Researcher: The site has a phenylalanine on a short helix, beside a strand surface rich in valine and a long loop. The target is the 10 kDa chaperonin from Carnobacteriaceae, and the binder is a nanobody, numbered sequentially along its chain.

Target sequence: MLKPLSNRVVLQFEKEEEKKVGSFLLPNSAKPAENMAKVVAVAKDVEDVKVGDMVVFEAFASEKVAHNGEEYIVVKVENLVAIVD

Starting nanobody: QVQLVESGGGLVQAGGSLRLSCGASGTGFSVLIMGWYRQASGKQRELVASIIIGGRTRYADSVKGRFTISRDNAKNTVYLQMNSLKPEDTAVYYCKAQILQGRPLWEYWGQGTQVTVSS

Modelled complex:
């Protein structure tokens, strides 16, 4: 389990089923964005975001990390854009 | 359904200026991220500048100090002020918006506007 430090959060993309549904329903000029994911861990000093939140993040300011066969995104809270719901 | 409408491209001499605009039409959505990308002939599309709903901006190193991105949240419109233009700025400029309308987050692209900088 990745435990982030210093104002970082760990994100994970939701299941592929949502991507498939989105692809079938999209107009030709739109596609699902890849920079929204679920928070699976937060650093000790993070207060505004909690595990289970869906967040939008700035992808170029994030890091992809592989751990135990799973892919995660590590990003600083300052590079999050919004909590969804 | 959301559409992006771009304007402001054209032909300009080196050292000149252009202002691009891109409006997101429609209702019932929140525009979280807007930005400008460009693609020169034979090259990959690259980020030029972006601005998020909270106002944070980012710029490619090649345009810092010359280009300024801004947005009018009431109109869901983003602007790119391009000053001190150089021939290497010649490209098709694309507006991109990432828009929250329910779930998921949607990514939209404009059709592009040509910017040509002559020496």
């Amino acid at each position: 389990m990745l435990k982030p430090l210093s104002n970082r959060v760990v994100l994970q993309f939701e299941k592929e089923e949502e991507k498939k549904v989105g692809s079938f329903l999209l107009p030709n000029s739109a596609k699902p964005a890849e920079n929204m994911a679920k928070v699976v861990a937060v650093a000790k000093d993070v207060e505004d975001v909690k595990v289970g939140d869906m967040v939008v993040f700035e992808a170029f300011a994030s890091e992809k990390v592989a751990h135990n066969g799973e892919e995660y995104i590590v990003v600083k809270v300052e590079n999050l854009v919004a909590i969804v719901d | 359904q959301v559409q992006l409408v771009e304007s402001g491209g054209g032909l300009v001499q080196a050292g000149g200026s252009l202002r691009l605009s891109c409006g997101a039409s429609g209702t019932g959505f929140s525009v979280l991220i807007m930005g400008w990308y460009r693609q020169a002939s034979g090259k990959q599309r690259e980020l030029v500048a972006s601005i998020i709903i909270g106002g944070r901006t980012r710029y490619a190193d090649s345009v810092k100090g010359r280009f300024t991105i801004s947005r009018d949240n009431a109109k869901n419109t983003v602007y790119l002020q391009m000053n001190s233009l150089k021939p290497e700025d010649t490209a098709v400029y694309y507006c991109k918006a990432q828009i929250l309308q329910g779930r998921p987050l949607w990514e939209y692209w404009g059709q592009g506007t040509q910017v040509t900088v002559s020496s």

Modeller: That is the target's F60, next to the binder's R58 in CDR2. CDR1 faces the valines, and CDR3 runs along the loop. All structures and effects on binding here are computed, with nothing measured.

Researcher: What does L32Y+I53R do?

Modeller: It is predicted to impair binding. The binder's L32 in CDR1 rests on the target's V56, while I53 in CDR2 grazes V81. The mutant has no reliable pose. Bulk or charge may suit these valines poorly, but either change could be responsible.

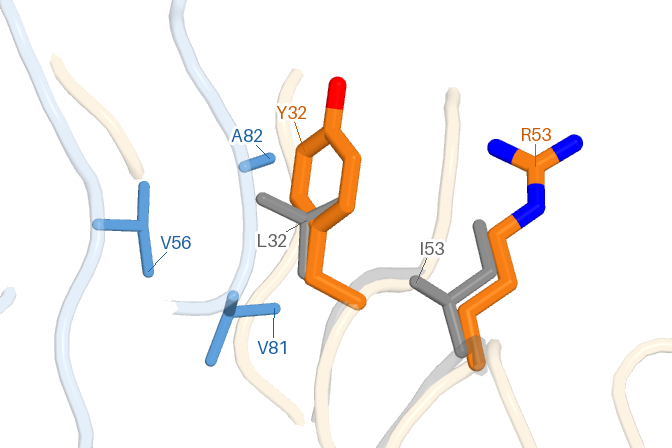
L32Y+I53R laid onto the earlier pose near target V56, V81 and A82, with old side chains gray, new ones orange and target residues blue. Here and below, any dashes link polar atoms that lie close in one sampled model; the description keeps to bonds found in a majority of the models.

Researcher: And L32S+R58F?

Modeller: Predicted affinity is lower, and the binder's placement becomes uncertain. Serine offers V56 little nonpolar surface. The binder's R58 lies against F60, forms a salt bridge with the target's E58 and hydrogen-bonds to N79, and phenylalanine can make neither polar link. This mutant cannot separate the two effects.

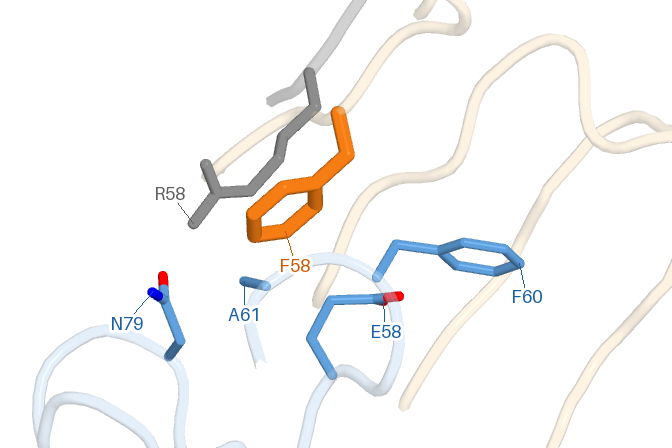
R58F near target E58, F60, A61 and N79.

Researcher: What about L32N alone?

Modeller: It comes out behind the starting design in the prediction, with no dependable pose. Asparagine is close to leucine in size but polar, which suggests that the target's V56 needs a hydrophobic partner.

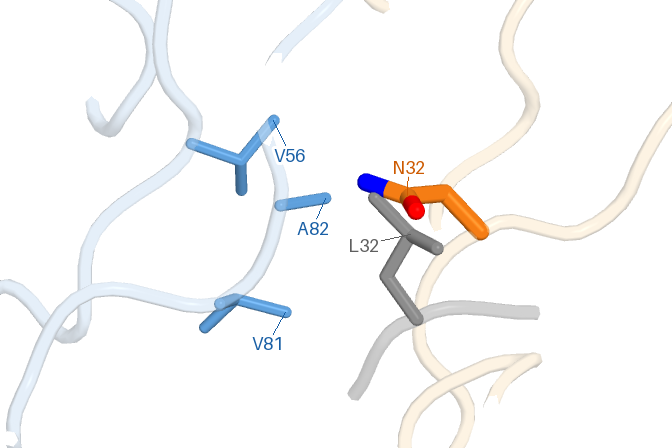
L32N near target V56, V81 and A82.

Researcher: How does R58F+W106L fare?

Modeller: Predicted binding is about unchanged, so neither change is kept. The binder's F58 lies against the target's E58, F60, A61 and N79. In CDR3, W106 covers the target's L26, K31 and P32, whereas leucine reaches L26 and A30. The binder's R56 gains a salt bridge to E78 and S50 a hydrogen bond to E58, but I52 leaves E58 and L100 leaves V84. Since F58 is tolerated here, L32S is the likelier problem in L32S+R58F.

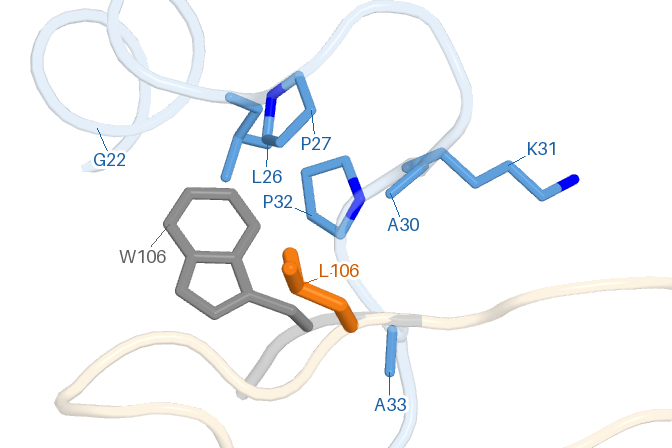
W106L near target L26, P27, A30, K31 and P32.

Researcher: What happens with L32N+S50N?

Modeller: The pair is predicted to destabilize the complex, and no convincing pose emerges. The binder's S50 in CDR2 only brushes F60. Replacing the leucine on V56 with asparagine is already unfavorable alone, so this says little about S50N.

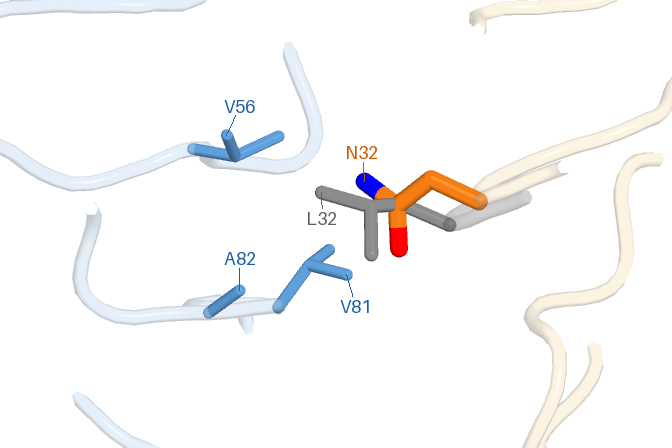
L32N near target V56, V81 and A82.

Researcher: And R56Y+R58M, both in CDR2?

Modeller: That mutant is a poorer predicted binder, without a settled pose. The binder's R56 sits at the edge of the target's E58 and E78, and R58 bridges to E58. Removing both positive charges beside these glutamates plausibly costs electrostatic attraction.

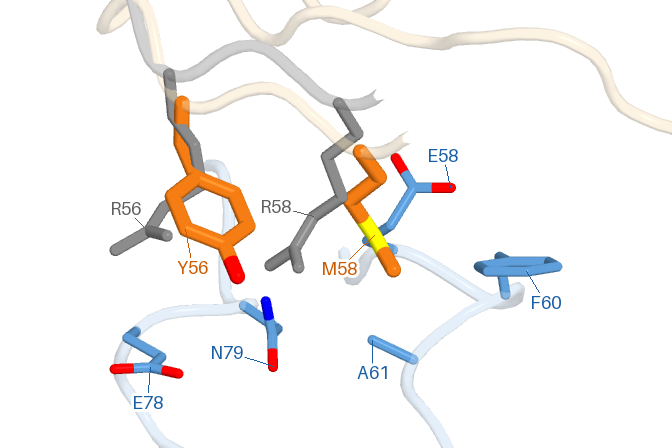
R56Y+R58M near target E58, F60, E78 and N79.

Researcher: What does R58H+Y108I give?

Modeller: Predicted affinity is higher, making this the best design so far. Histidine stays against F60, though the arginine's links to E58 and N79 go. In CDR3, isoleucine keeps the tyrosine's contact with the target's A30 and adds P27. The binder's V2 also gains a backbone hydrogen bond with L25. A closer fit to the loop may outweigh the lost polar links, but neither change can take the credit alone.

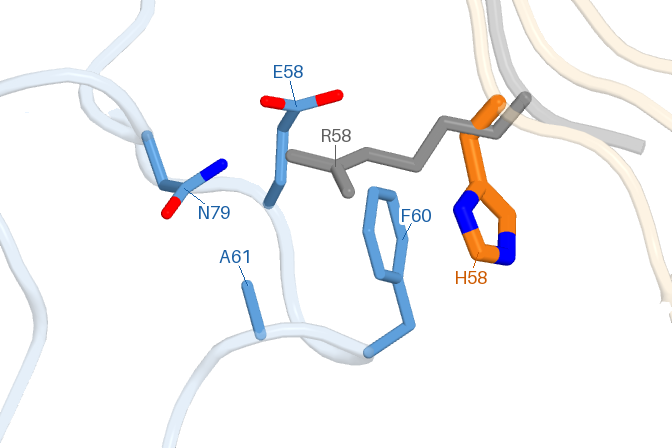
R58H near target E58, F60, A61 and N79.

Researcher: On that design, what about T27I+R103S?

Modeller: The prediction hardly moves, and the changes are left out. The binder's T27 in CDR1 skims L25, and isoleucine finds no lasting contact. R103 in CDR3 lightly touches M36 and D85, and serine only M36. Both appear peripheral in this design.

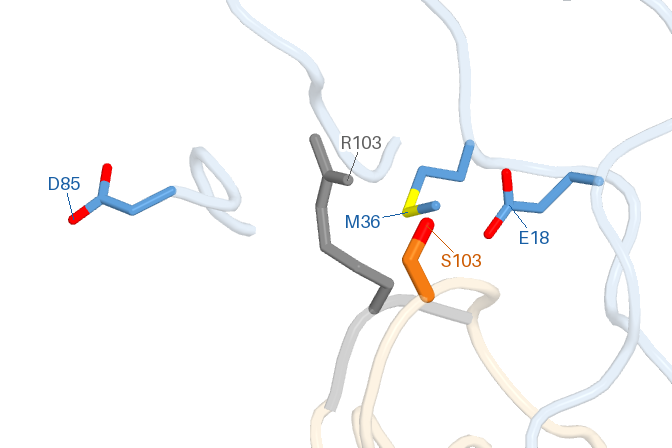
R103S near target E18, M36 and D85.

Researcher: How about Q98E+Q101E in CDR3?

Modeller: This is predicted to improve binding and becomes the best design so far. The binder's E98 keeps the glutamine's hydrogen bond to the target's N35. E101 keeps the one to S23 and now also lies against L25. Glutamate has nearly the shape of glutamine, and a charged acceptor may strengthen such bonds, though each change's share is unknown.

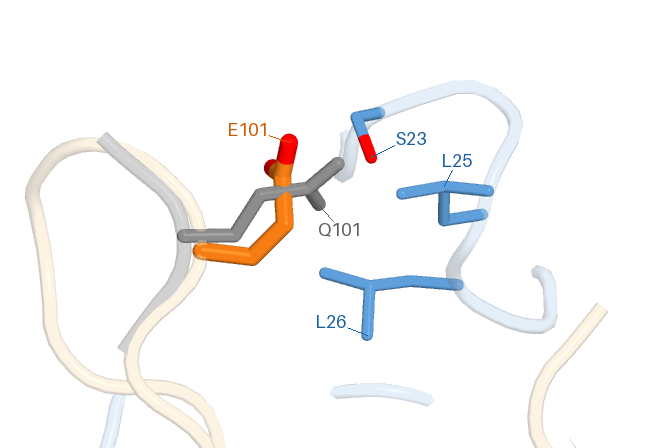
Q101E near target S23, L25 and L26.

Researcher: With those in place, what does L32R do?

Modeller: Predicted affinity is far lower, and there is no trustworthy pose. A long, charged side chain replaces the leucine on the target's V56. Together with the tyrosine, serine and asparagine mutants, this suggests that the spot needs a compact, nonpolar residue.

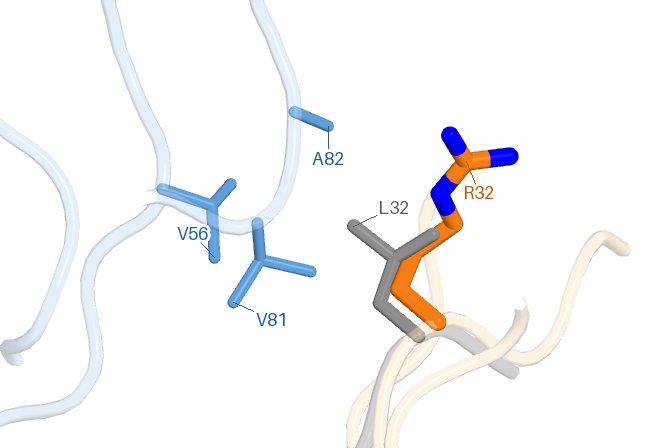
L32R near target V56, V81 and A82.

Researcher: And R56F?

Modeller: It falls far behind in the prediction. In the best design so far, the binder's R56 forms a salt bridge with the target's E58 and a hydrogen bond to the backbone of E78. Phenylalanine merely leans on E78. The binder's L32 gains V81 and S50 bonds to E58, while L105 loses M36. With histidine at binder position 58, R56 probably supplies the charge that the acidic patch needs.

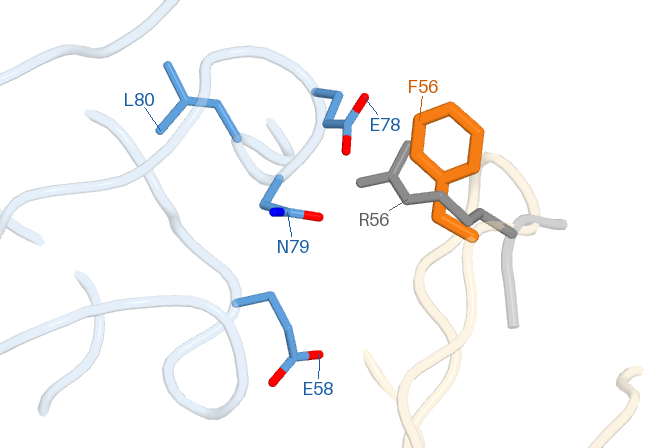
R56F near target E58, E78, N79 and L80.

Researcher: What about R103M+L105V?

Modeller: This is a poorer predicted binder. Methionine settles on the target's M36 and V84, where arginine had only glancing contact with M36 and M54. Valine keeps the leucine's backbone hydrogen bond with A33 and its contacts with A33, M36 and V56. However, the binder's L100 loses V84. Methionine may displace it, or the shorter valine may fill its space less well.

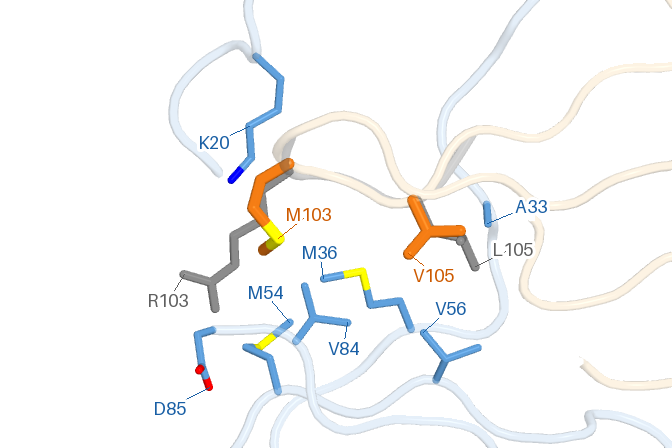
R103M+L105V near target A33, M36, V56 and V84.

Researcher: How does I52T in CDR2 do?

Modeller: It comes out level in the prediction and is not kept. Threonine, branched like isoleucine, still sits against the target's E58 and V81. The binder's R56 adds a salt bridge to E78 and L105 reaches N35, with no net benefit. Some polarity seems acceptable here.

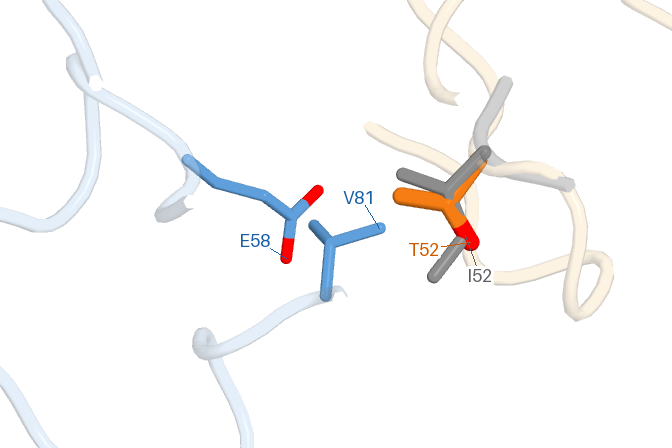
I52T near target E58 and V81.

Researcher: And P104S in CDR3?

Modeller: It is predicted to stabilize the complex, giving a new best design so far. Proline grazes the target's P32 and M36, and serine only M36, so direct contact does not explain the gain. Its neighbors do more: the binder's R103 now lies against D85, and L105 against N35. Removing proline's backbone constraint may let the loop settle.

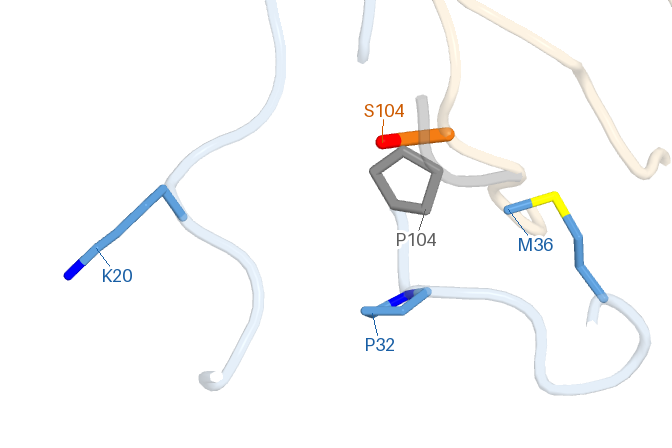
P104S near target K20, P32 and M36.

Researcher: From there, what does R103G+L105G do?

Modeller: It is predicted to impair binding severely. The binder's R103 lies along V84 and D85 and hydrogen-bonds to the D85 backbone, while L105 covers the target's A33, N35, M36 and V56. The glycines keep little beyond the backbone bond from position 105 to A33, although E101 gains L26. Lost packing and a floppier loop are both plausible causes.

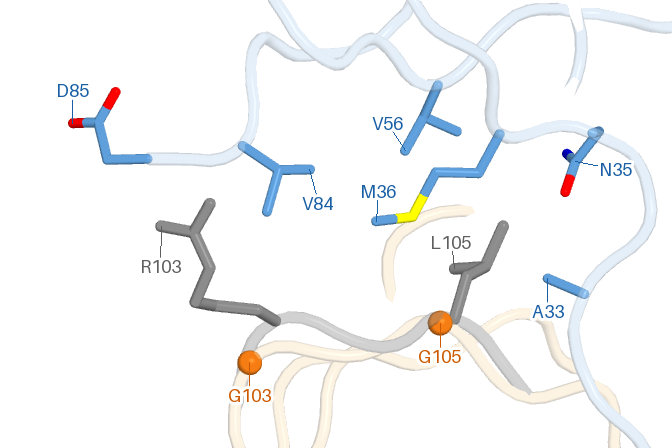
R103G+L105G near target A33, N35, M36, V56, V84 and D85.

Researcher: What about R103K?

Modeller: Predicted affinity is much the same, so arginine stays. Lysine keeps the contact and backbone hydrogen bond with the target's D85 but gives up V84. Either long, basic side chain seems to serve beside this acidic chain end.

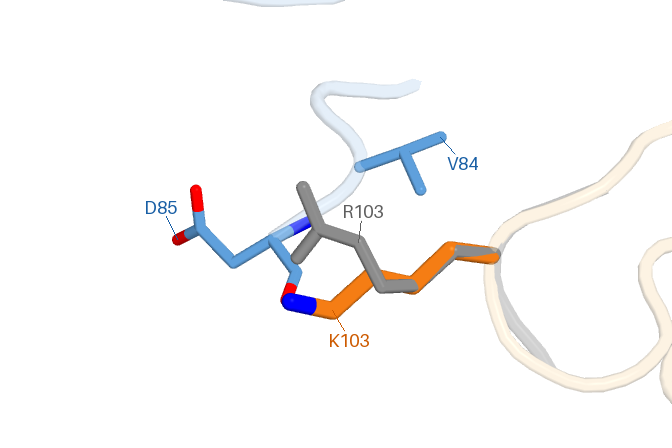
R103K near target V84 and D85.

Researcher: And I53L+R56P?

Modeller: That mutant comes out behind in the prediction. Leucine, like isoleucine, hardly reaches V81. Proline loses the arginine's bonds to E58 and the E78 backbone, only brushing E78 and N79. The binder's H58 also leaves F60, though Y37 meets it, L32 gains V81 and S50 bonds to E58. Given R56F, losing the arginine is the likelier cause.

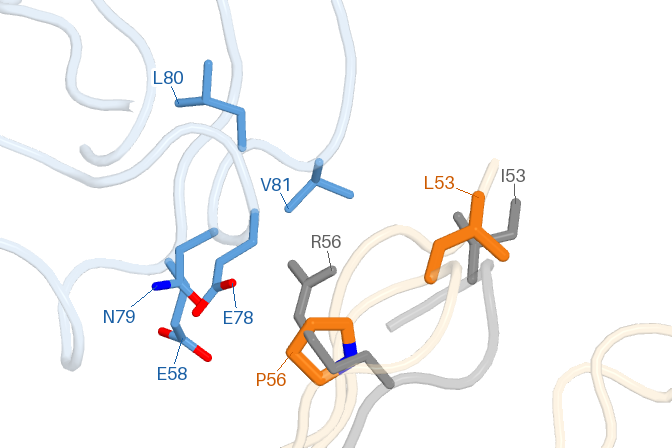
I53L+R56P near target E58, E78, N79 and V81.

Researcher: Which design is best overall?

Modeller: The one carrying R58H+Q98E+Q101E+P104S+Y108I. Its predicted binding is far better than that of the starting design, though the modelled interface is only moderately certain.

Final nanobody: QVQLVESGGGLVQAGGSLRLSCGASGTGFSVLIMGWYRQASGKQRELVASIIIGGRTHYADSVKGRFTISRDNAKNTVYLQMNSLKPEDTAVYYCKAEILEGRSLWEIWGQGTQVTVSS

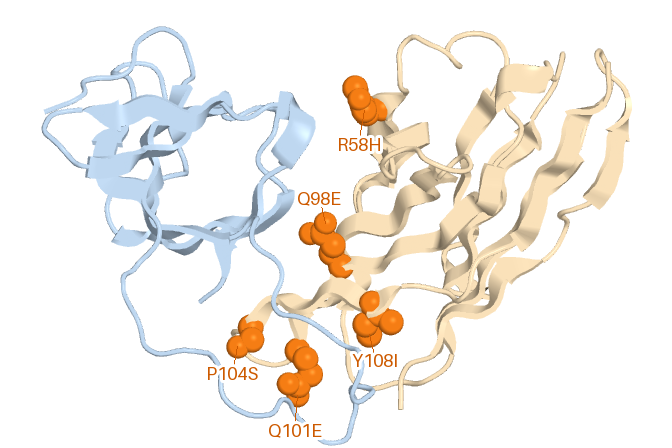
The final complex, with the target pale blue, the binder pale orange and side chains that differ from the start as orange spheres.

Researcher: So what does this target want from a binder?

Modeller: The predictions favor nonpolar cover for the target's V56, V81 and V84, supplied by the binder's L32, I33, L100 and L105. They favor arginine at binder position 56, facing the target's E58 and E78. F60 accepts a ring at binder position 58, and D85 either arginine or lysine at 103.

Along the target's loop, the favored design has glutamates at 98 and 101 for N35 and S23, and isoleucine at 108 for P27 and A30, each supported only as part of a pair. W106 spreads over that loop, while the binder's V2, L105 and E107 make backbone hydrogen bonds to it. Serine is preferred to proline at 104. The predictions argue against polar or bulky residues at binder position 32, losing the charge at 56, and stripping both 103 and 105 down to glycine.